# A nanobody against an ACT domain from Eubacteriales

A cysteine near the end of a helix is the most distinctive residue of this site. It lies on an ACT domain-containing protein from Eubacteriales, next to a strand bearing glutamates, and the sequence shown may be just one domain of that protein. The binder is a nanobody. All structures and binding effects here are computed, and none is measured.

Target sequence: MERTLRAFIPNEPEVMMRVLALLKRKGYQMSKILMEESTMEAGAWLHITFNAESPLFSGAVNTLCKVVDVSAVEEVD

Starting nanobody: QVQLVESGGGLVQAGGSLRLSCAASGIIVSKQVMGWYRQAPGKERELVAGIRGGDGSTYYADSVKGRFTISRDNAKNTVYLQMNSLKPEDTAVYYCAAGISLNSPWQYWGQGTQVTVSS

Structure prediction before any mutation:
């Protein structure tokens, strides 16, 4: 079963690229990537769908939370 | 290493108030979903209140709506549960938890703090 995280970041392509490059460098396999500008706050939700069999999902959460530009991380069902 | 340390529990008379604190280390409370669970003797652990990362939107169980308030202090990396108008049925061990969704298994749990409400 695939799982999707969303991370709140500045709406800047450079930040999105840094986050994705970090996750790829740590070995995460991402099947879907979507960025949605927020209507309520300055910034965007970056949605990342991971392969459901990866034992690294909790590691992905921890990785995203350590990025200074990531202000929130949550799972989307 | 993630640690969640609850405090503020105790004995209180019905109608009284308590504020529980959950001091977190190893995570940033403003970036994750935080919650308070309780477990009364012989019952299943239940989610009482939650607060989402980012905008801080909240969830409350029907049994505590209007009486309990979850909040956080990002500078202290601490989550609070203000419990007002306490009833004997609120007696339980209260646990702080951290996760990524109100509906997903929670990643980290505190050791719990006892709240006892006498009639």
């Amino acid at each position: 079963m695939e799982r999707t995280l969303r991370a709140f970041i500045p709406n800047e392509p450079e930040v999105m690229m840094r986050v994705l490059a970090l996750l790829k460098r740590k070995g995460y396999q991402m099947s879907k990537i979507l960025m949605e500008e927020s209507t309520m706050e300055a910034g965007a939700w970056l949605h990342i769908t991971f392969n459901a069999e990866s034992p690294l999902f909790s590691g992905a959460v921890n990785t995203l939370c350590k990025v200074v530009d990531v202000s929130a991380v949550e799972e989307v069902d | 290493q993630v640690q969640l340390v609850e405090s503020g529990g105790g004995l209180v008379q019905a109608g009284g108030s308590l504020r529980l604190s959950c001091a977190a280390s190893g995570i940033i409370v403003s970036k994750q979903v935080m919650g308070w669970y309780r477990q009364a003797p012989g019952k299943e652990r239940e989610l009482v209140a939650g607060i989402r990362g980012g905008d801080g939107s909240t969830y409350y169980a029907d049994s505590v709506k209007g009486r309990f308030t979850i909040s956080r202090d990002n500078a202290k990396n601490t989550v609070y549960l203000q419990m007002n108008s306490l009833k004997p049925e609120d007696t339980a061990v209260y646990y702080c938890a951290a996760g990524i969704s109100l509906n997903s298994p929670w990643q980290y749990w505190g050791q719990g703090t006892q709240v006892t409400v006498s009639s």

Numbering is sequential along each chain and follows no antibody scheme. At the start, binder Lys31 in CDR1 hydrogen bonds to the backbone of target Cys65, Val67 and Val70, while binder Gln32 rests against Cys65. Arg52 in CDR2 forms a salt bridge with target Glu74. In CDR3, Ile100 lies against target Phe57, Val61 and Glu75, and Ser104 hydrogen bonds to Glu75. Each step is made on the running best and compared with it.

## CDR2 beside target Glu74

Step 1. If the binder takes on Arg52 to Gln, its engagement with the target will likely be severely impaired. Arginine pairs with target Glu74, whereas the glutamine variant has no reliably modelled position on the target. Glutamine can hydrogen bond but is shorter and neutral, so the lost charge pairing is a plausible cause. The starting design stays the running best.

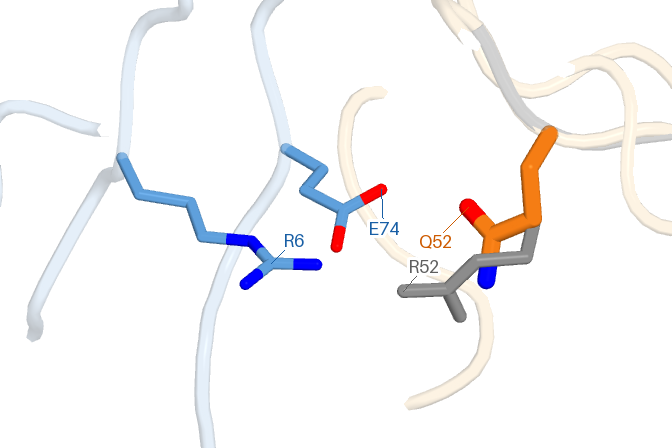
Arg52 to Gln, overlaid on the earlier pose near target Arg6 and Glu74, with the old side chain gray, the new one orange and target residues blue. Only one of the repeated predictions is pictured each time, with dashes for its possible hydrogen bonds; the description keeps to bonds found in a majority of the models.

Step 2. Given Arg52 to Ser and Gly53 to Pro, the variant is expected to fall far short of the running best in binding. The salt bridge to target Glu74 cannot survive, and rigid proline replaces a glycine that only grazes target Ala72. The model settles on no clear arrangement. Losing arginine may be enough, which leaves the proline's effect unknown. Neither change is kept.

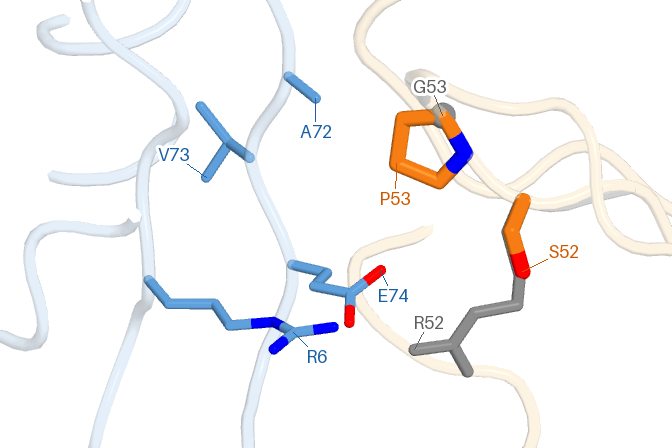
Arg52 to Ser and Gly53 to Pro, overlaid on the earlier pose beside target Arg6, Ala72, Val73 and Glu74.

## CDR3 between helix and strand

Step 3. Basically, Ile100 to Tyr pushes predicted binding sharply upward. Tyrosine keeps isoleucine's contacts with target Phe57, Val61 and Glu75, including the main-chain hydrogen bond to Glu75, and also reaches Ser58. The broad ring probably covers this largely hydrophobic helix face more fully. Tyr100 joins the running best.

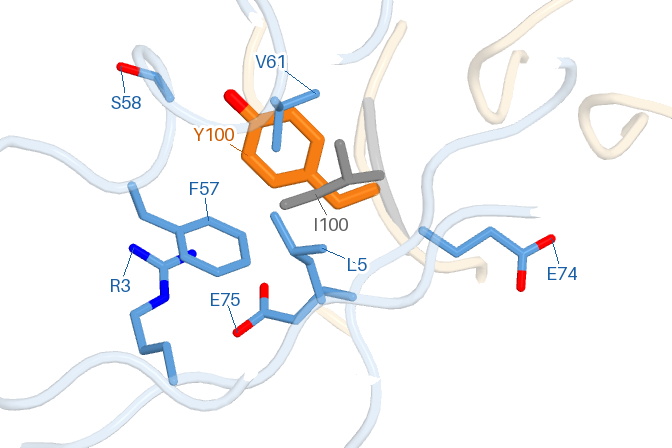
Ile100 to Tyr, with target Phe57, Ser58, Val61 and Glu75 among the residues drawn.

Step 4. Tyr100 to Pro with Ser101 to Ala: a large predicted regression from the running best. Proline lacks both the aromatic ring and a backbone NH, so it could disrupt the helix contact and the main-chain pairing with target Glu75. Ser101 only brushes Glu75 beforehand. The variant's placement is too uncertain to separate these changes, and both are dropped.

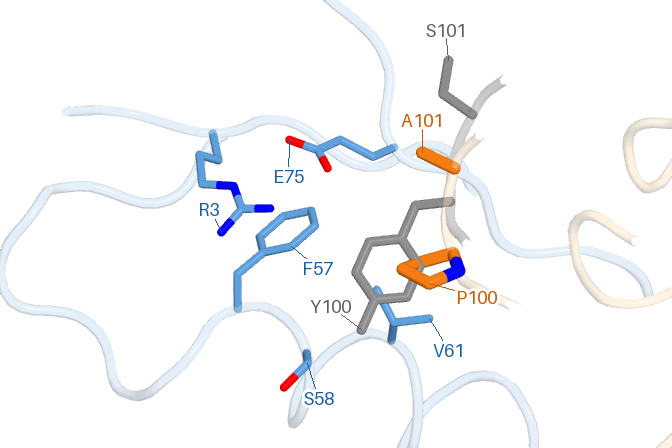
Tyr100 to Pro and Ser101 to Ala, with target Arg3, Phe57, Ser58, Val61 and Glu75.

Step 5. Swapped into the running best, Tyr100 to Asn is predicted to impair binding heavily. No dependable complex emerges. Small, polar asparagine seems a poor substitute for a ring lying over target Phe57 and Val61, so Tyr100 stays.

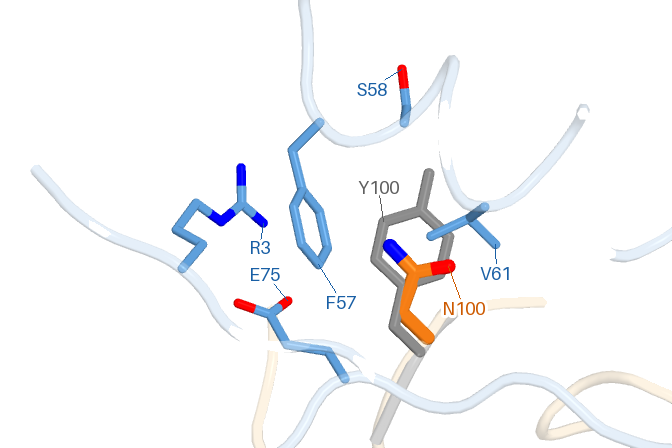
Tyr100 to Asn, with target Arg3, Phe57, Ser58, Val61 and Glu75.

## CDR2 and CDR3 along the strand

Step 6. The computed effect of Gly54 to Leu and Ser101 to Asp on binding is strongly negative. Binder Gly54 skims target Ser71 and Ala72, and Ser101 skims Glu75. Leucine may crowd the strand, and aspartate may repel the glutamate. With the docking left unresolved, both remain guesses, and the pair is discarded.

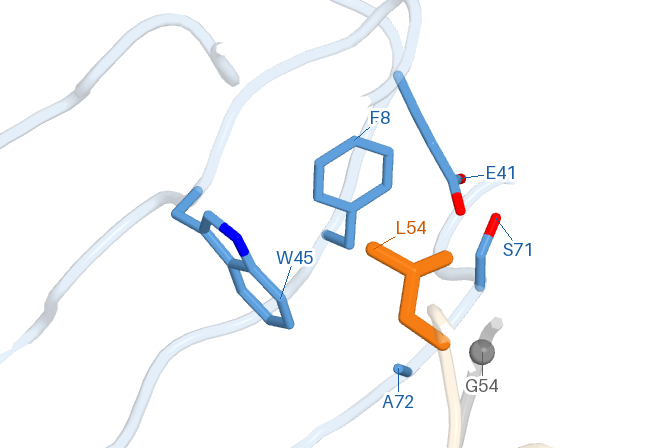
Gly54 to Leu, with target Phe8, Glu41, Trp45, Ser71 and Ala72.

Step 7. If the binder takes on Tyr100 to Phe and Ser104 to Val, its engagement will likely be much weaker. Phenylalanine retains the contacts with target Phe57, Ser58 and Val61 and the backbone bond to Glu75, but no longer presses against Glu75. Ser104, by now only marginally in touch with Glu75, becomes a valine with no lasting contact. Either lost hydroxyl could matter, though these modest differences hardly explain so large a drop. The running best is unchanged.

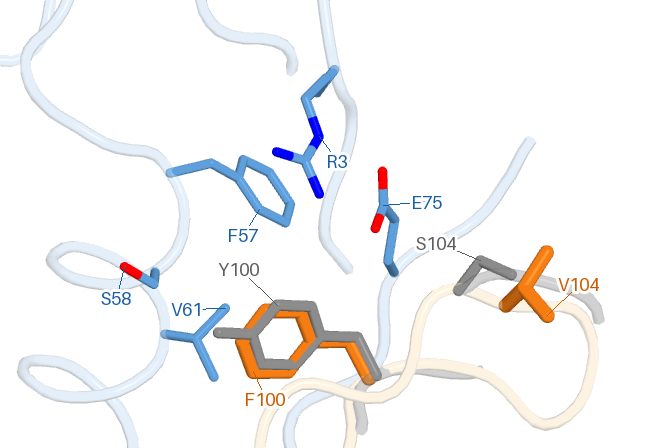
Tyr100 to Phe and Ser104 to Val, with target Arg3, Phe57, Ser58, Val61 and Glu75.

Step 8. Given Asp55 to Gly and Ser101 to Arg, the variant is expected to surpass the running best in binding. Binder Asp55 sits near the like charge of target Glu41, and glycine removes that charge while keeping only a faint contact. Arg101 extends along target Glu75 and forms salt bridges with it and Asp77. Binder Gly54 also gains a main-chain hydrogen bond to target Ser71. Both changes suit an acidic surface, and they are carried forward together with their separate shares unknown.

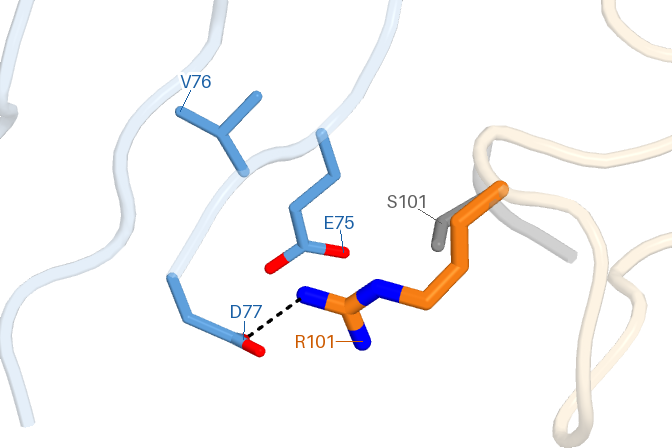
Ser101 to Arg, with target Glu75, Val76 and Asp77.

Step 9. Basically, Arg101 to Tyr with Tyr108 to Phe pushes predicted binding steeply downward. Tyrosine cannot replace the salt bridges to target Glu75 and Asp77, and the variant finds no convincing position. Binder Tyr108 has no stable target contact to lose, so position 101 is the likelier cause. Neither change is adopted.

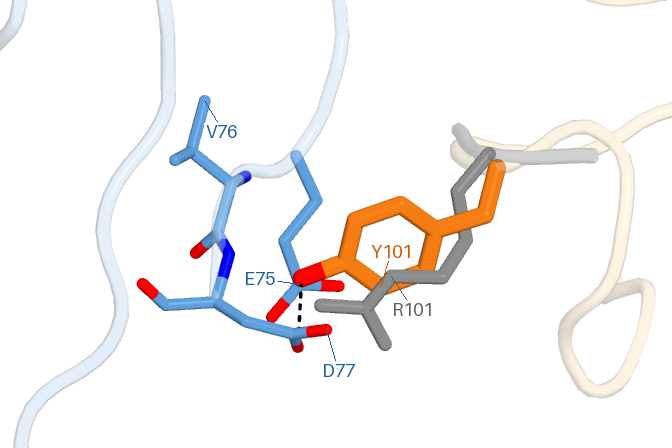
Arg101 to Tyr, with target Glu75, Val76 and Asp77.

Step 10. Gly54 to Ser with Arg101 to Lys: a major regression in modelled binding. The complex is poorly defined even though the positive charge remains. Lysine may span target Glu75 and Asp77 less well than arginine's broad guanidinium group, or serine may disturb the backbone shape that lets Gly54 bond to target Ser71. Gly54 and Arg101 both stay.

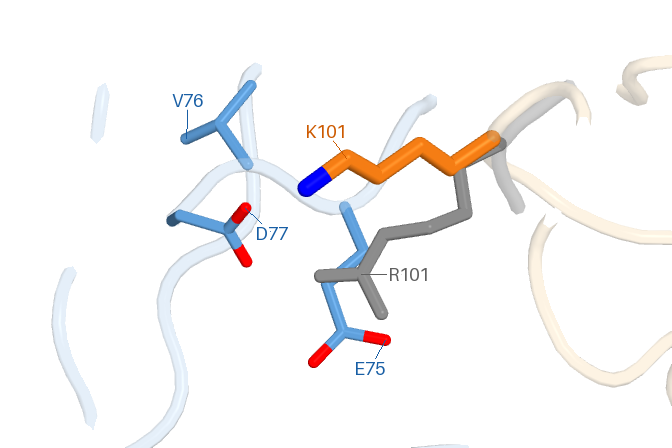
Arg101 to Lys, overlaid on the earlier pose beside target Glu75, Val76 and Asp77.

Step 11. Swapped into the running best, Arg52 to Leu is expected to weaken binding greatly. Arg52 lies near the like charge of target Arg6 as well as pairing with Glu74. Leucine removes both interactions and scarcely reaches Glu74. The binder shifts, and Gly54 loses its bond to target Ser71. The salt bridge appears to outweigh any repulsion and may help hold CDR2 in place, so Arg52 remains.

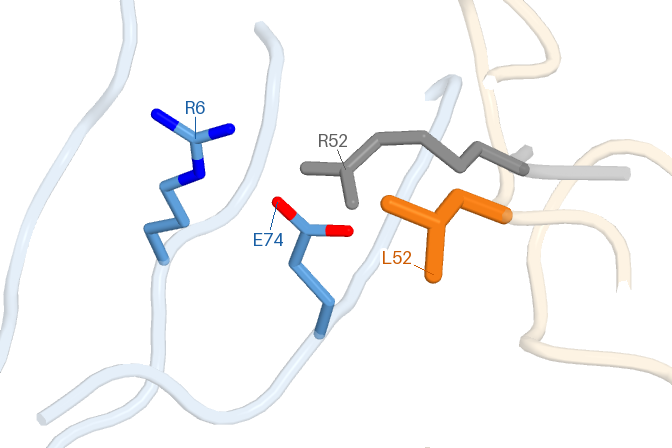
Arg52 to Leu, with target Arg6 and Glu74.

Step 12. The predicted effect of Arg52 to Phe and Arg101 to Asn on binding is deeply negative. Neutral side chains replace the binder's salt bridge partners for target Glu74, Glu75 and Asp77, and no trustworthy fit results. This agrees with a need for positive charge along the strand, without showing which loss costs more. Both arginines are retained.

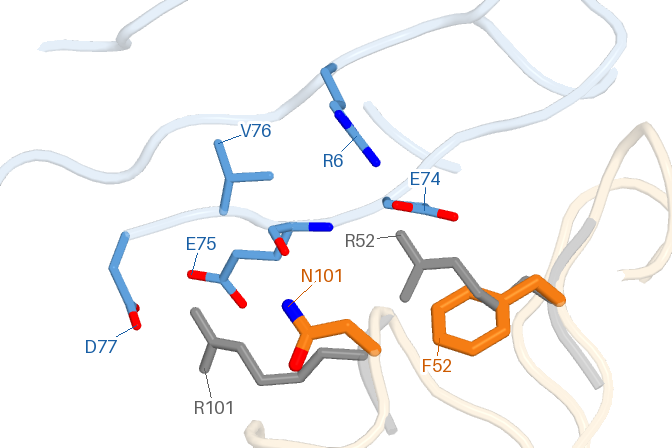
Arg52 to Phe and Arg101 to Asn, overlaid on the earlier pose beside target Arg6, Glu74, Glu75, Val76 and Asp77.

## CDR1 around target Cys65

Step 13. If the binder takes on Ile28 to Val and Gln32 to Asp, its engagement will likely suffer badly. Both original residues rest on target Cys65, while the variant cannot be placed with assurance. The shorter replacements may leave the cysteine less covered, and aspartate brings a charge beside its fairly nonpolar side chain. The pair is set aside.

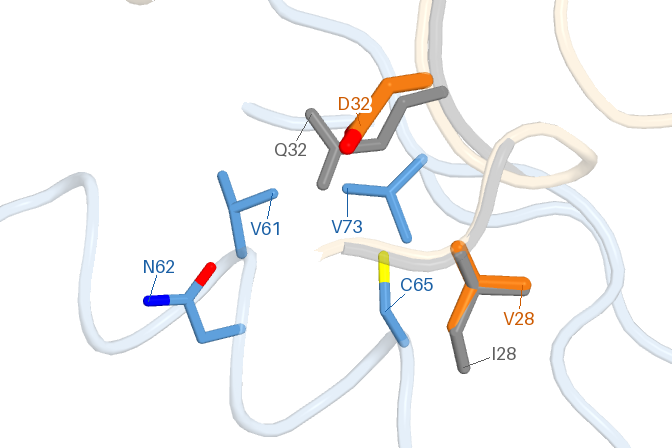
Ile28 to Val and Gln32 to Asp, overlaid on the earlier pose beside target Val61, Asn62, Cys65 and Val73.

Step 14. Given Lys31 to Gln and Val33 to Arg, the variant is expected to bind far less well than the running best. Lys31 hydrogen bonds to the target backbone at Cys65, Val67 and Val70, lies against Ser71 and pairs main chain to main chain with Val73. Its charged tip suits the exposed carbonyls at a helix end, a role glutamine may fill poorly. Val33 hardly meets target Glu74, and arginine there could be too bulky. The binding mode is uncertain, so neither explanation is established, and neither change is kept.

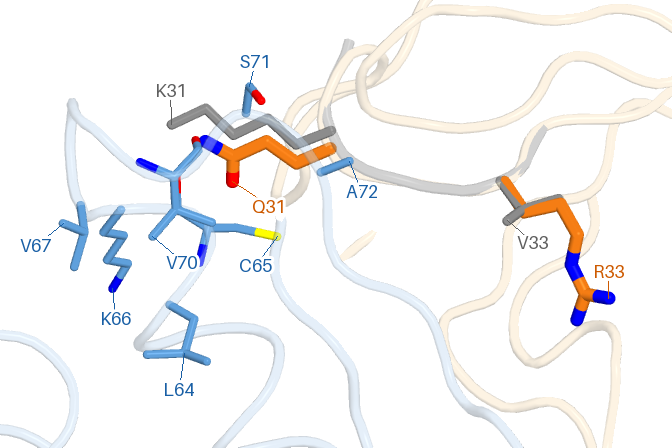
Lys31 to Gln and Val33 to Arg, overlaid on the earlier pose with target Cys65, Val67, Val70 and Ser71 among the residues drawn.

## The acidic loop residues

Step 15. Basically, Arg101 to Thr pushes computed binding downward. Short, neutral threonine loses the salt bridges to target Glu75 and Asp77 and keeps only a glancing contact with Glu75. Because this change comes alone, it shows that arginine itself contributes in the model. Arg101 stays.

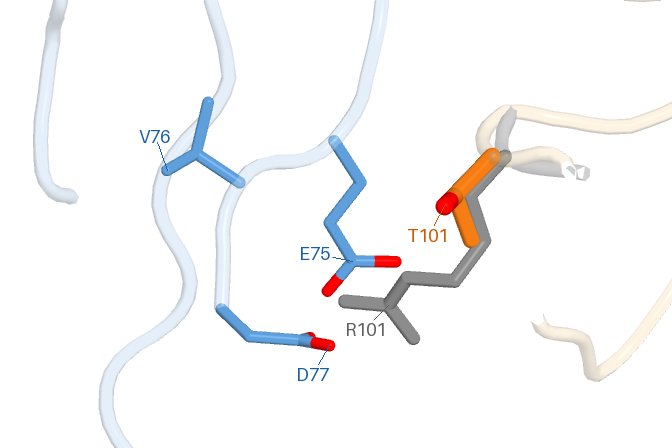
Arg101 to Thr, with target Glu75, Val76 and Asp77.

Step 16. Gly55 to Arg with Tyr108 to Asp: a predicted improvement on the running best. Where glycine just skirts target Glu41, arginine lies against it, although no salt bridge is seen. Position 108 has no persistent target contact before or after. Added contact and complementary charge at position 55 are a plausible reason, but an indirect effect of Asp108 cannot be excluded. Both changes are carried forward.

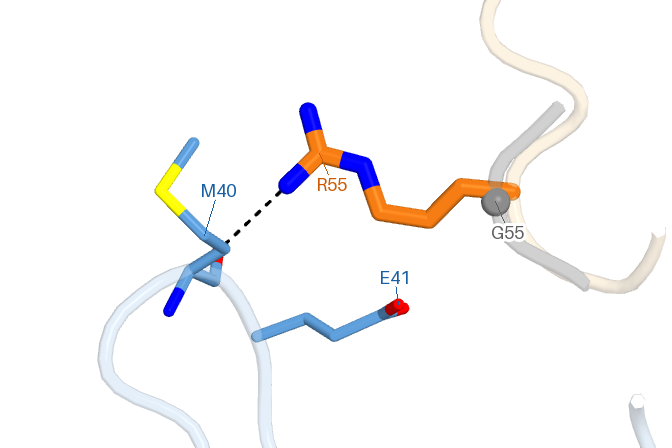
Gly55 to Arg, with target Met40 and Glu41.

## The whole interface

The best design overall comes from step 16. It differs from the start by Asp55 to Arg, Ile100 to Tyr, Ser101 to Arg and Tyr108 to Asp. It is predicted to bind far better than the start, and its interface is modelled with confidence.

Final nanobody: QVQLVESGGGLVQAGGSLRLSCAASGIIVSKQVMGWYRQAPGKERELVAGIRGGRGSTYYADSVKGRFTISRDNAKNTVYLQMNSLKPEDTAVYYCAAGYRLNSPWQDWGQGTQVTVSS

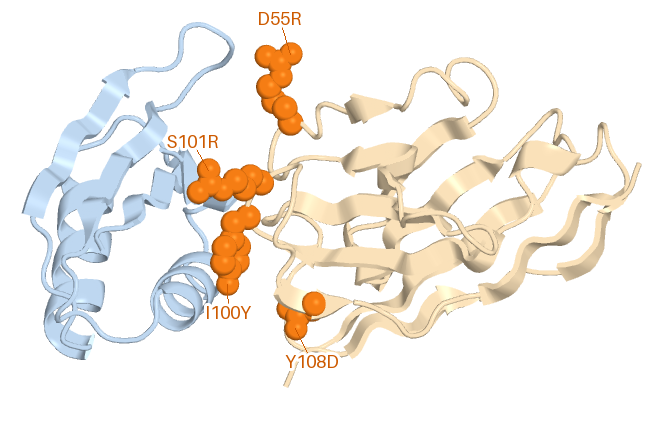
The final complex, with the target pale blue, the binder pale orange and the side chains that differ from the start as orange spheres.

The predictions favor a binder that meets the target's acidic residues with long, positive side chains. Arg52 pairs with target Glu74, and Arg101 with Glu75 and Asp77, each supported by changes made alone. Arginine at binder position 55, beside target Glu41, is favored more tentatively.

On the helix, the predictions favor tyrosine at binder position 100, covering target Phe57 and Val61 while its backbone bonds to Glu75. They also favor keeping Lys31 at the helix end, Ile28 and Gln32 around target Cys65, and Gly54 against target Ser71, although these positions are only tested in paired changes.

The clearest things to avoid are neutral replacements for Arg52 or Arg101 and a small polar residue at position 100. Paired changes also suggest caution with proline in the contact loops, any side chain at position 54, and negative charge facing the target's glutamates.